Engineer: We have a nanobody against a DUF2867 domain-containing protein from Actinomycetota.

The target sequence is: MEQLSYIDEHVIRIDAPPSRVWDGLRHYVDGFLRSAEHNALGFLLGARPRAGFAIGGVDPEMQLTLTGQHRFSRYELVFELAEARDGGTQLRAQTYADFPGLRGRIYRALVIGTRGHVVATNHILHSVKRQIVGKH

The starting design is: EVQLVESGGGLVQAGGSLRLSCAASGFTVSTNNSYWYRQAPGKEREWVAAIFVSGTTRYADSVKGRFTISRDNSKNTVYLQMNSLKPEDTAVYYCNVKEYVEDDHLEDYWGQGTQVTVSS

Here is the predicted structure of the unmutated complex.
């Protein structure tokens, strides 16, 4: 098993039941993975897979795990769905990662220390929400 | 008022066991993700274990197989069962809950910590 430490967690509420949020999340992730195959930054970082992530685990309507690595980091992005009290869905994204060696620690400072991963994670969450509720 | 109160720490010999408790008030643990962290003197606070709303758990490699995180929703309490304790496990242990409030925000709640000391 890889040694991936918890980094942080972010949440968005989507006014839809978990089944619709799940379908929207899966649709978004599938599209994201296809378009990210040509991501120049991922290519320069030596991402494996080339798209930056692969689906590592699926628990329908409850949890989707994306895994990946590049030359400075190994990482997992875990999406968790939970019903909100008011009939909507909480979509949470947890980040797990390690940053081996001195180069990994420098990279961690540049990405985690500057909160760049927070911006990226929240962009994903908002994009999923827009895809689900914005298509009304 | 939101409060997390850890208990169950103490002095124990290597190979021994302790069970930490984190009693929550002012919010519900069953609908939020809960975490244990620890901090040894002179070191950065490190993540130890998580229990998700779904009941799924995750562990830091250094404690996997020895520690078990659990939750009792009727008591609004999160636990950390620590077995096969080593001197390296000596630290202040902190309970952390990330509660969903509103406007897509998580509030971080922390307890004051409980000392665990493992003697050789």
């Amino acid at each position: 098993m890889e040694q991936l430490s918890y980094i942080d967690e972010h949440v968005i509420r989507i006014d839809a039941p978990p089944s619709r949020v799940w379908d929207g999340l899966r649709h978004y992730v599938d599209g994201f993975l296809r378009s990210a195959e040509h991501n120049a930054l991922g290519f320069l970082l030596g991402a494996r897979p080339r798209a930056g992530f692969a689906i590592g685990g699926v628990d329908p309507e409850m949890q989707l795990t994306l895994t990946g690595q590049h030359r400075f980091s190994r990482y997992e992005l875990v999406f968790e769905l939970a019903e909100a009290r008011d009939g909507g869905t909480q979509l949470r994204a947890q980040t797990y990662a390690d940053f081996p060696g001195l180069r990994g620690r420098i990279y961690r400072a540049l990405v985690i220390g500057t909160r760049g991963h927070v911006v990226a994670t929240n962009h994903i969450l908002h994009s999923v929400k827009r895809q689900i509720v914005g298509k009304h | 008022e939101v409060q997390l109160v850890e208990s169950g720490g103490g002095l124990v010999q290597a190979g021994g066991s302790l069970r930490l408790s984190c009693a929550a008030s002012g919010f519900t643990v069953s609908t939020n993700n809960s975490y244990w962290y620890r901090q040894a003197p002179g070191k950065e606070r490190e993540w130890v274990a998580a229990i998700f709303v779904s009941g799924t758990t995750r562990y830091a490699d250094s404690v996997k197989g020895r520690f078990t995180i659990s939750r009792d929703n009727s008591k609004n309490t999160v636990y950390l069962q620590m077995n096969s304790l080593k001197p390296e496990d000596t630290a202040v242990y902190y309970c952390n809950v990330k509660e969903y409030v509103e406007d897509d925000h998580l509030e971080d709640y922390w307890g004051q910590g409980t000392q665990v000391t493992v003697s050789s």

How does it sit?

Analyst: Mostly against the target's strands. All structures and outcomes here come from computation, not experiment, and numbering runs sequentially along each chain. CDR1 reaches target Tyr6, Glu9, Glu80 and Arg92, while CDR2 meets Glu76, Glu80, Gln94 and Tyr96. CDR3 lies along target Glu9 to Arg13, and framework Trp47 rests on Ser5, Tyr6 and Tyr96.

Engineer: Take T31S, S54W and Y100T. Binder Thr31 grazes target Gln90 and Arg92, Ser54 has a backbone hydrogen bond with Glu80, and Tyr100 packs against Val11, Arg13 and Gln90.

Analyst: This candidate is expected to be a much weaker binder, with no reliable pose. Crowding by tryptophan or loss of the tyrosine ring could be responsible. The start remains the parent, our best design so far.

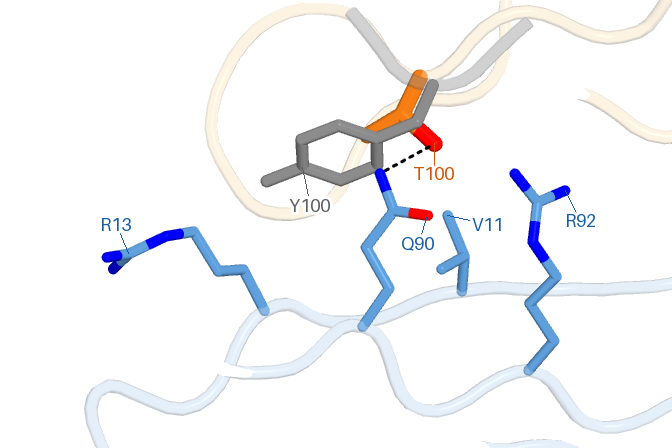
Y100T near target Val11, Arg13, Gln90 and Arg92, with the old side chain gray, the new one orange and target residues blue. Dashes in these pictures mark polar contacts in a single prediction; the text goes by what most predictions agree on, which may be fewer bonds.

Engineer: What about V53L and Y59W? Binder Val53 has a backbone hydrogen bond with target Glu80, and Tyr59 has no lasting contact.

Analyst: The pair is predicted to be beneficial and becomes the parent. Leu53 keeps that bond and also packs against Glu80, while Trp59 reaches target Gln3. Both larger side chains probably add buried surface.

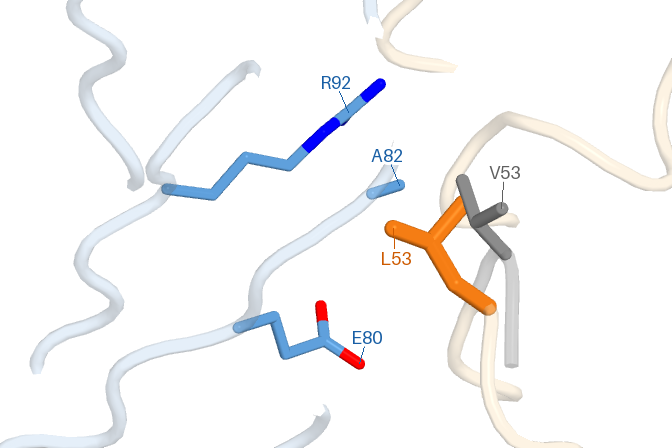
V53L beside target Glu80, Ala82 and Arg92.

Engineer: And Y35S with A50P? Binder Tyr35 lies against target Tyr6 and hydrogen-bonds to Glu9. Ala50 makes no consistent contact.

Analyst: They are expected to hurt. Neither new residue holds on to the target. Serine is probably too short to replace the ring, and proline may strain the binder's strand.

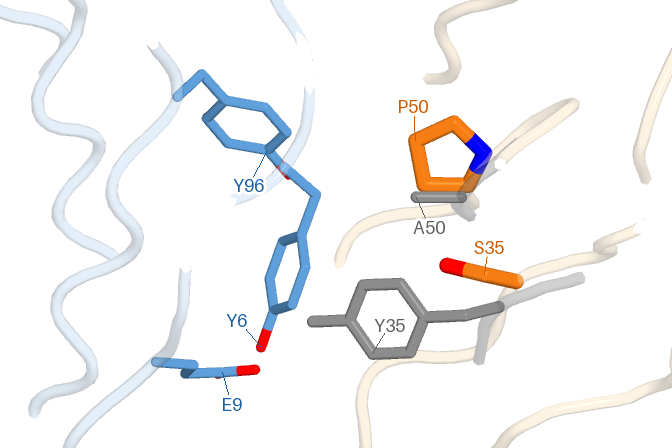
Y35S and A50P with target Tyr6, Glu9 and Tyr96.

Engineer: Consider N33S and E102D. Binder Asn33 hydrogen-bonds to target Glu9 and Glu80, while Glu102 just brushes Asp86.

Analyst: The prediction is deleterious. Ser33 bonds to Glu9 and Arg92, Asp102 has no stable contact, and binder Asp104 loses its bond to the backbone of target Arg13. CDR3 may be disturbed, but neither mutation is isolated.

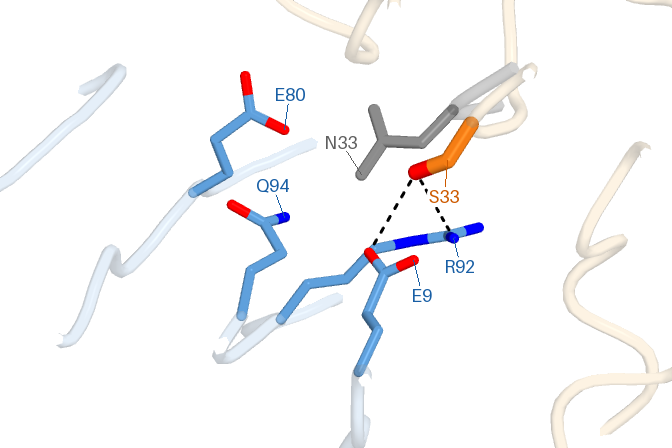
N33S among target Glu9, Glu80, Arg92 and Gln94.

Engineer: How about F52M, L53Q and Y100E? Binder Phe52 covers target Glu80, Gln94 and Tyr96, and Leu53 bonds to and packs on Glu80. Tyr100 now touches Val11, Ala84 and Gln90 and hydrogen-bonds to Asp86.

Analyst: A weaker binder is expected. Met52 retains only Glu80, and Gln53 hardly reaches the target. Glu100 keeps Val11 and bonds to Gln90, but CDR3's links to target Arg85 disappear. Reduced packing and an extra acid near Asp86 are plausible causes.

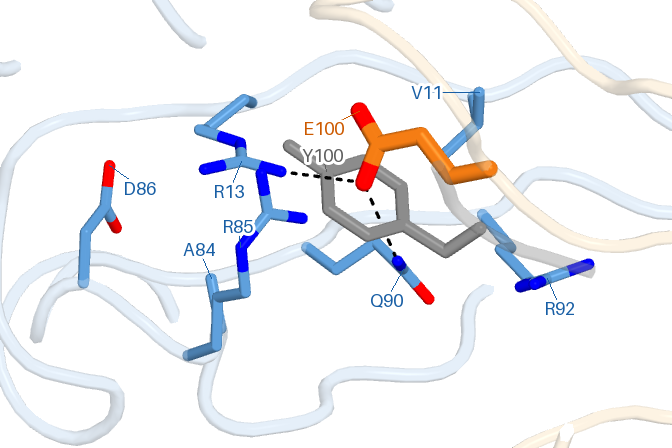
Y100E with target Val11, Arg13, Ala84, Arg85, Asp86 and Gln90.

Engineer: Suppose Y100E comes with Y35W and S54H. Binder Tyr100 and Tyr35 sit as before, and Ser54 skims target Met62, Gln63 and Glu80.

Analyst: That is expected to hurt badly, and no dependable pose emerges. The larger rings at 35 and 54 may not fit, adding to any cost of Glu100.

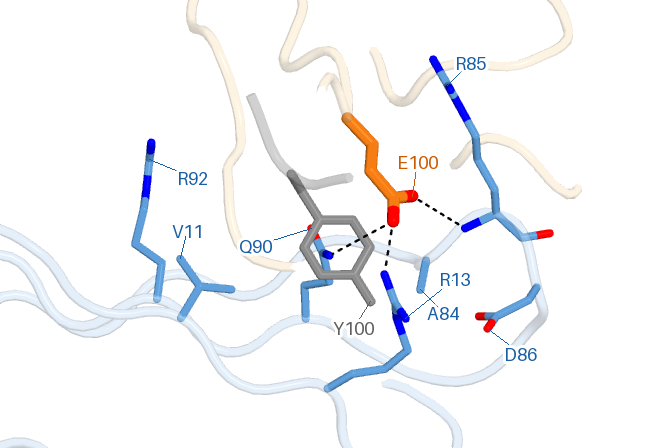
Y100E near target Val11, Ala84, Asp86 and Gln90.

Engineer: Then N33L, S54E and L106E? Binder Asn33 bonds to target Glu9 and Glu80, Ser54 lies lightly by Glu80, and Leu106 rests along Glu9, His10 and Val11.

Analyst: These are predicted to be strongly deleterious, leaving the placement uncertain. Leucine cannot make asparagine's side-chain hydrogen bonds, and both glutamates would approach target acids, so all three are suspect.

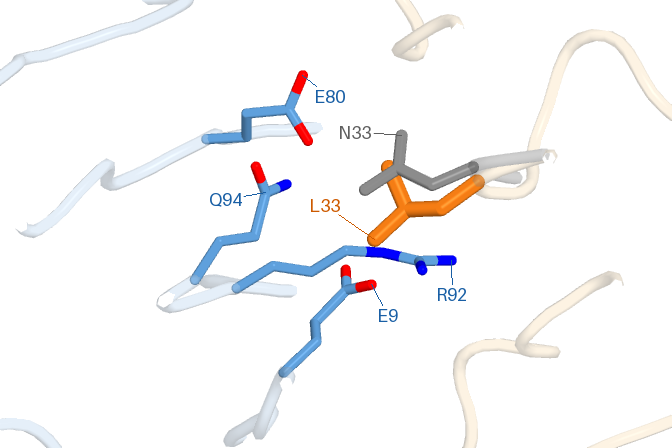
N33L, overlaid on the parent's pose, with target Glu9, Glu80, Arg92 and Gln94.

Engineer: What do L53V and R58L do? Binder Leu53 sits on target Glu80, while Arg58 forms a salt bridge with Glu76 and packs against Tyr96.

Analyst: The candidate is expected to be a far weaker binder and lacks a convincing pose. Valine was tolerated at 53 in the start, which points toward the lost salt bridge without proving it.

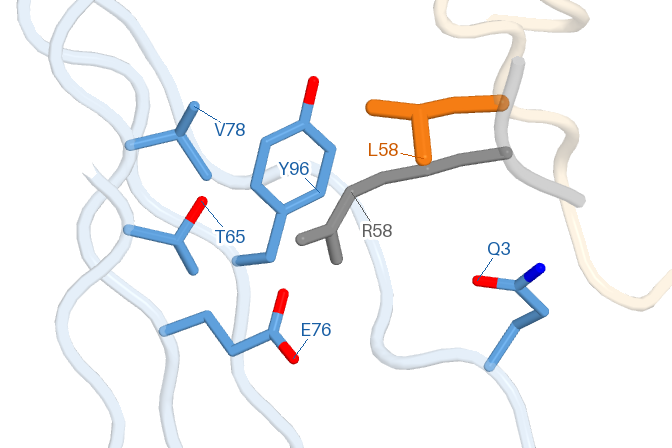
R58L near target Glu76, Val78 and Tyr96.

Engineer: And V101I with L106M? Binder Val101 has a backbone hydrogen bond with target Arg85, and Leu106 lines Glu9 to Val11.

Analyst: Conservative as they look, they are expected to hurt greatly. No trustworthy pose is found, and the contacts don't explain why.

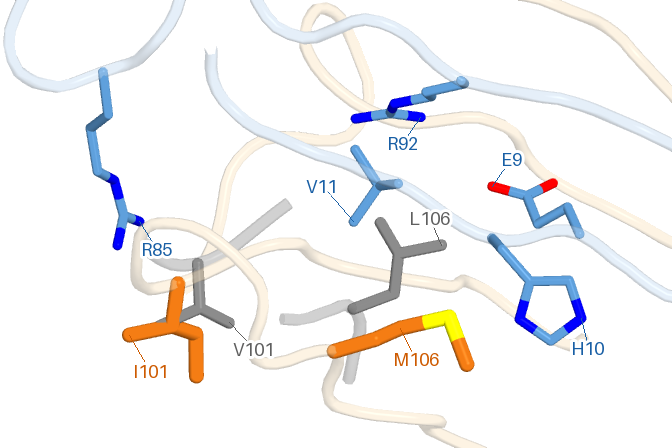
L106M and V101I with target Glu9, His10, Val11 and Arg85.

Engineer: Take Y35F and F52K. Binder Tyr35 engages target Tyr6 and Glu9, and Phe52 spans Glu80, Gln94 and Tyr96.

Analyst: Together they are expected to help, and both carry forward. Phe35 keeps the Tyr6 packing without the Glu9 bond, and Lys52 hydrogen-bonds to target Gln63 and Gln94. Those bonds, and a positive charge near an acidic surface, may outweigh the losses, which include Leu53's backbone bond.

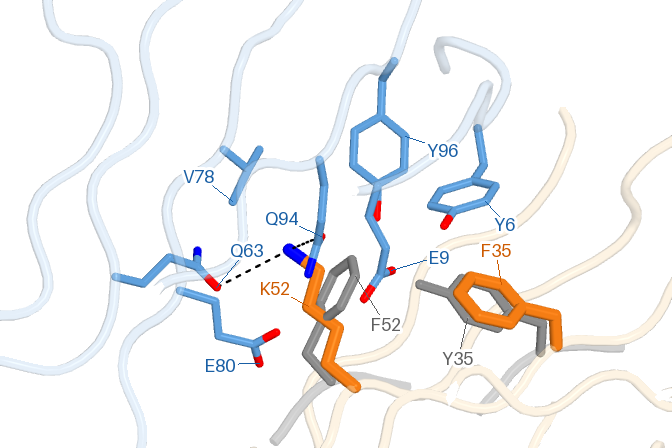
F52K and Y35F with target Tyr6, Glu9, Gln63, Glu80 and Gln94.

Engineer: From there, N33S, F35Y and K52L? Binder Asn33 bonds to target Glu9 and Glu80, Phe35 touches Tyr6, and Lys52 bonds to the two glutamines.

Analyst: A stronger binder is expected, and this becomes the parent. Ser33 links Glu9 and Arg92, Tyr35 hydrogen-bonds to Tyr6 and Glu9, and Leu52 packs against Glu80 and Gln94. Binder Leu53 regains its backbone bond and reaches Arg92, suggesting a closer fit. N33S also appeared in a weaker candidate, so its value may depend on its company.

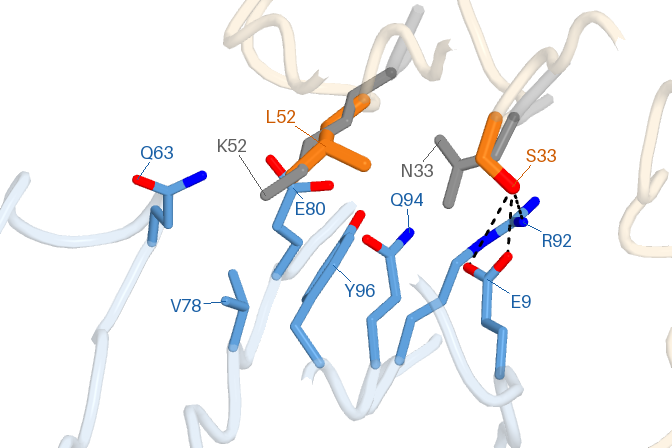
K52L and N33S with target Glu9, Glu80, Arg92 and Gln94.

Engineer: What about L52H and L53D? Both binder leucines lean on target Glu80, with Leu52 also on Gln94 and Leu53 on Arg92.

Analyst: The effect is predicted to be severely deleterious. His52 bonds to Gln94 and Tyr96, but Asp53 puts its negative charge beside Glu80, and binder residues 53 and 54 lose their backbone bonds there. Repulsion is a likely contributor.

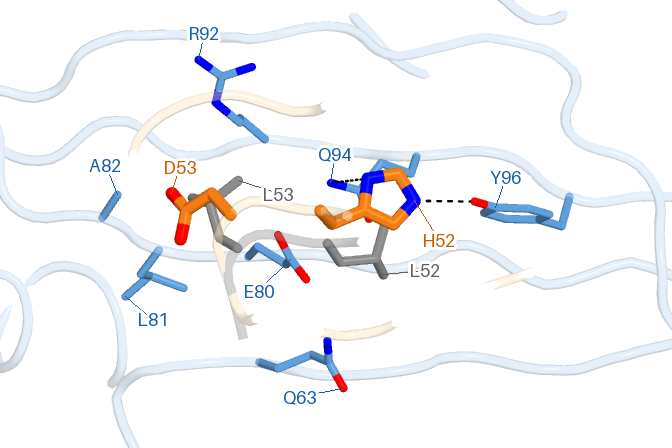
L52H and L53D around target Glu80, Arg92, Gln94 and Tyr96.

Engineer: How do Y35F, Y100I and L106Q fare? Binder Tyr35 bonds to target Tyr6 and Glu9, Tyr100 stretches from Val11 to Asp86, and Leu106 covers Glu9 to Val11.

Analyst: They are expected to hurt. Phe35 packs without hydrogen bonds, and Ile100 touches Val11 to Arg13 and Gln90 but leaves Ala84 and Asp86. Gln106 gains bonds to His10 and the neighboring target backbone, which apparently don't make up for the losses.

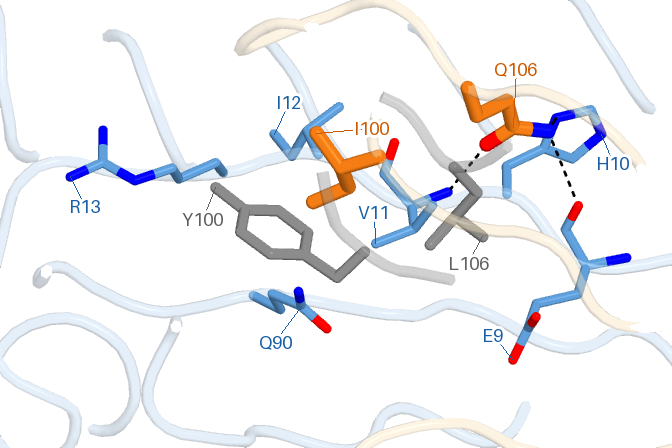
Y100I and L106Q, with the parent overlaid on the new pose, beside target Glu9 to Arg13 and Gln90.

Engineer: Consider Y35H and R58V. Binder Tyr35 holds target Tyr6 and Glu9, and Arg58 pairs with Glu76 while resting on Tyr96.

Analyst: This is expected to be a much weaker binder. His35 still touches Tyr6 and Val58 still touches Tyr96, but the hydrogen bonds and salt bridge are gone. Packing alone seems insufficient across these two sites.

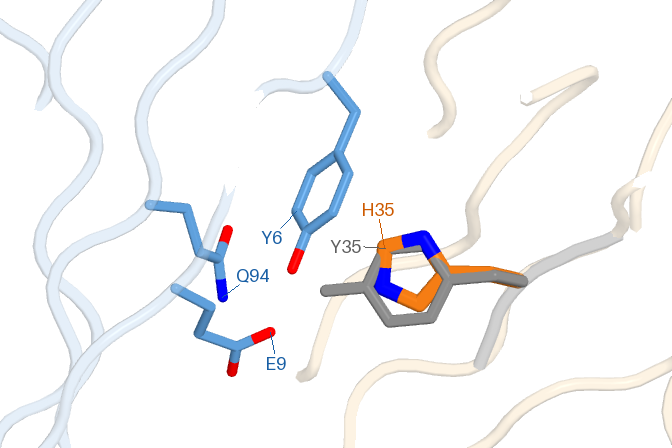
Y35H near target Tyr6, Glu9 and Gln94.

Engineer: And K98D, D103H and H105Y? Binder Lys98 lies against target Glu9 and has a backbone bond with Arg92. Asp103 forms a salt bridge with Arg13 and a backbone bond with Asp86, despite their like charges. His105 only grazes Val11.

Analyst: They are predicted to be highly deleterious, with no credible pose. Placing an acid by Glu9 and removing Arg13's partner could both contribute.

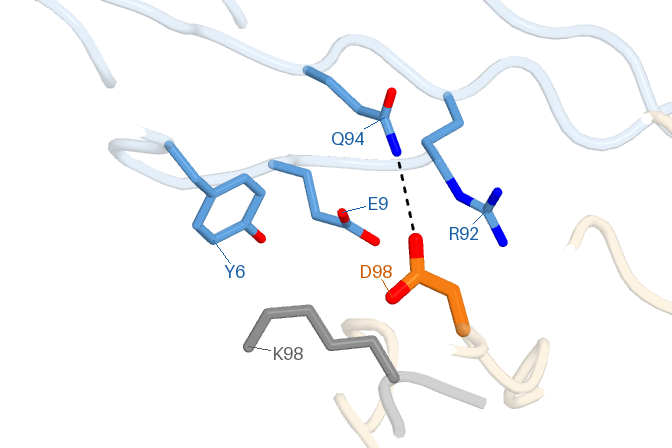
K98D with target Tyr6, Glu9, Arg92 and Gln94.

Engineer: What of N32D, L53A and T56S? Binder Asn32 hydrogen-bonds to target Arg92, Leu53 packs against Glu80 and Arg92, and Thr56 bonds to Gln63.

Analyst: The set is expected to hurt. Asp32 gains a salt bridge with Arg92 but sits close to Glu80. Ala53 keeps only the backbone bond, and Ser56 preserves the Gln63 bond. Repulsion and lost packing may outweigh the new charge pair.

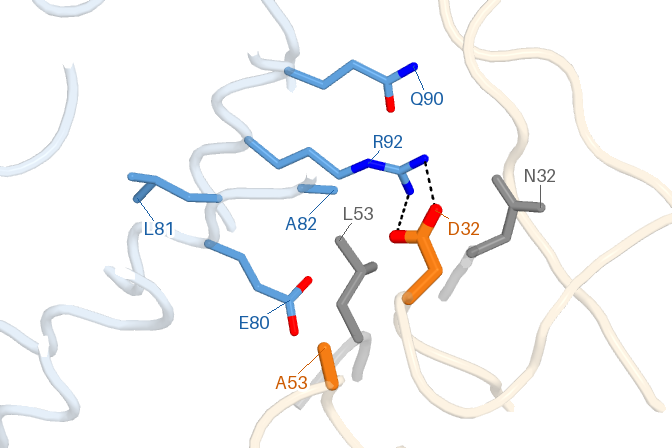
L53A and N32D beside target Glu80, Ala82, Gln90 and Arg92.

Engineer: How about Y35R and W59L? Binder Tyr35 bonds to target Tyr6 and Glu9, and Trp59 rests against Gln3.

Analyst: The expectation is a weaker binder. Arg35 packs on Tyr6 and forms a salt bridge with Glu9, but binder Lys98 loses its Glu9 contact and Leu59 scarcely reaches Gln3. The bridge may not repay the loss of two aromatic side chains.

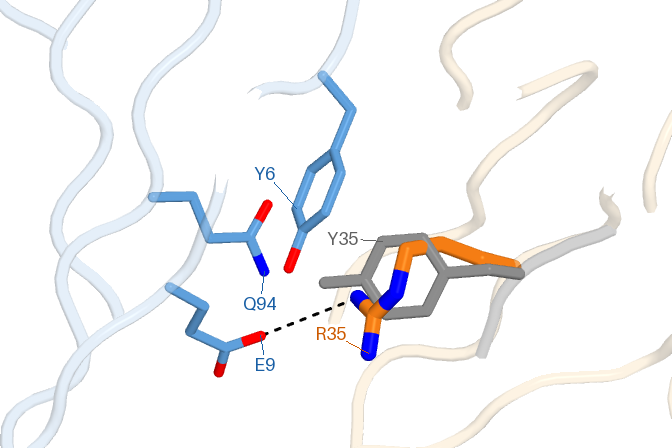
Y35R with target Tyr6, Glu9 and Gln94.

Engineer: Which design comes out best?

Analyst: The parent carrying N33S, F52L, V53L and Y59W relative to the start. It is expected to be a much stronger binder than the start, and its interface is modelled with confidence.

Its sequence is: EVQLVESGGGLVQAGGSLRLSCAASGFTVSTNSSYWYRQAPGKEREWVAAILLSGTTRWADSVKGRFTISRDNSKNTVYLQMNSLKPEDTAVYYCNVKEYVEDDHLEDYWGQGTQVTVSS

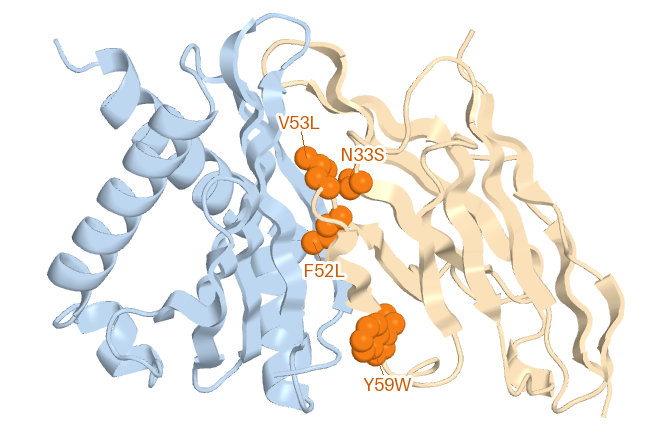
The final complex, with the target pale blue, the binder pale orange and side chains that differ from the start as orange spheres.

Engineer: So what does this target want from a binder?

Analyst: The predictions favor a combination of packing and well-placed polar groups, though mutations come in groups, so individual preferences are inferred. At binder position 35, they favor a six-membered ring against target Tyr6, with tyrosine also bonding to Glu9. Position 33 suits a small polar residue near Glu9 and Arg92. Leucines at 52 and 53 cover Glu80, although lysine at 52 also features in an improved candidate.

Every candidate that replaces binder Ser54, Arg58, Trp59, Tyr100 or Leu106 is predicted to be weaker. That argues for a small residue at 54, a positive charge facing target Glu76, a large ring at Gln3, and tyrosine and leucine around Val11. Lys98 by target Glu9 and Asp103 by Arg13 also look worth keeping. The predictions disfavor new acids near Glu9, Glu80 or Asp86, bulk at 54, and trading broad packing for a few polar contacts along CDR3.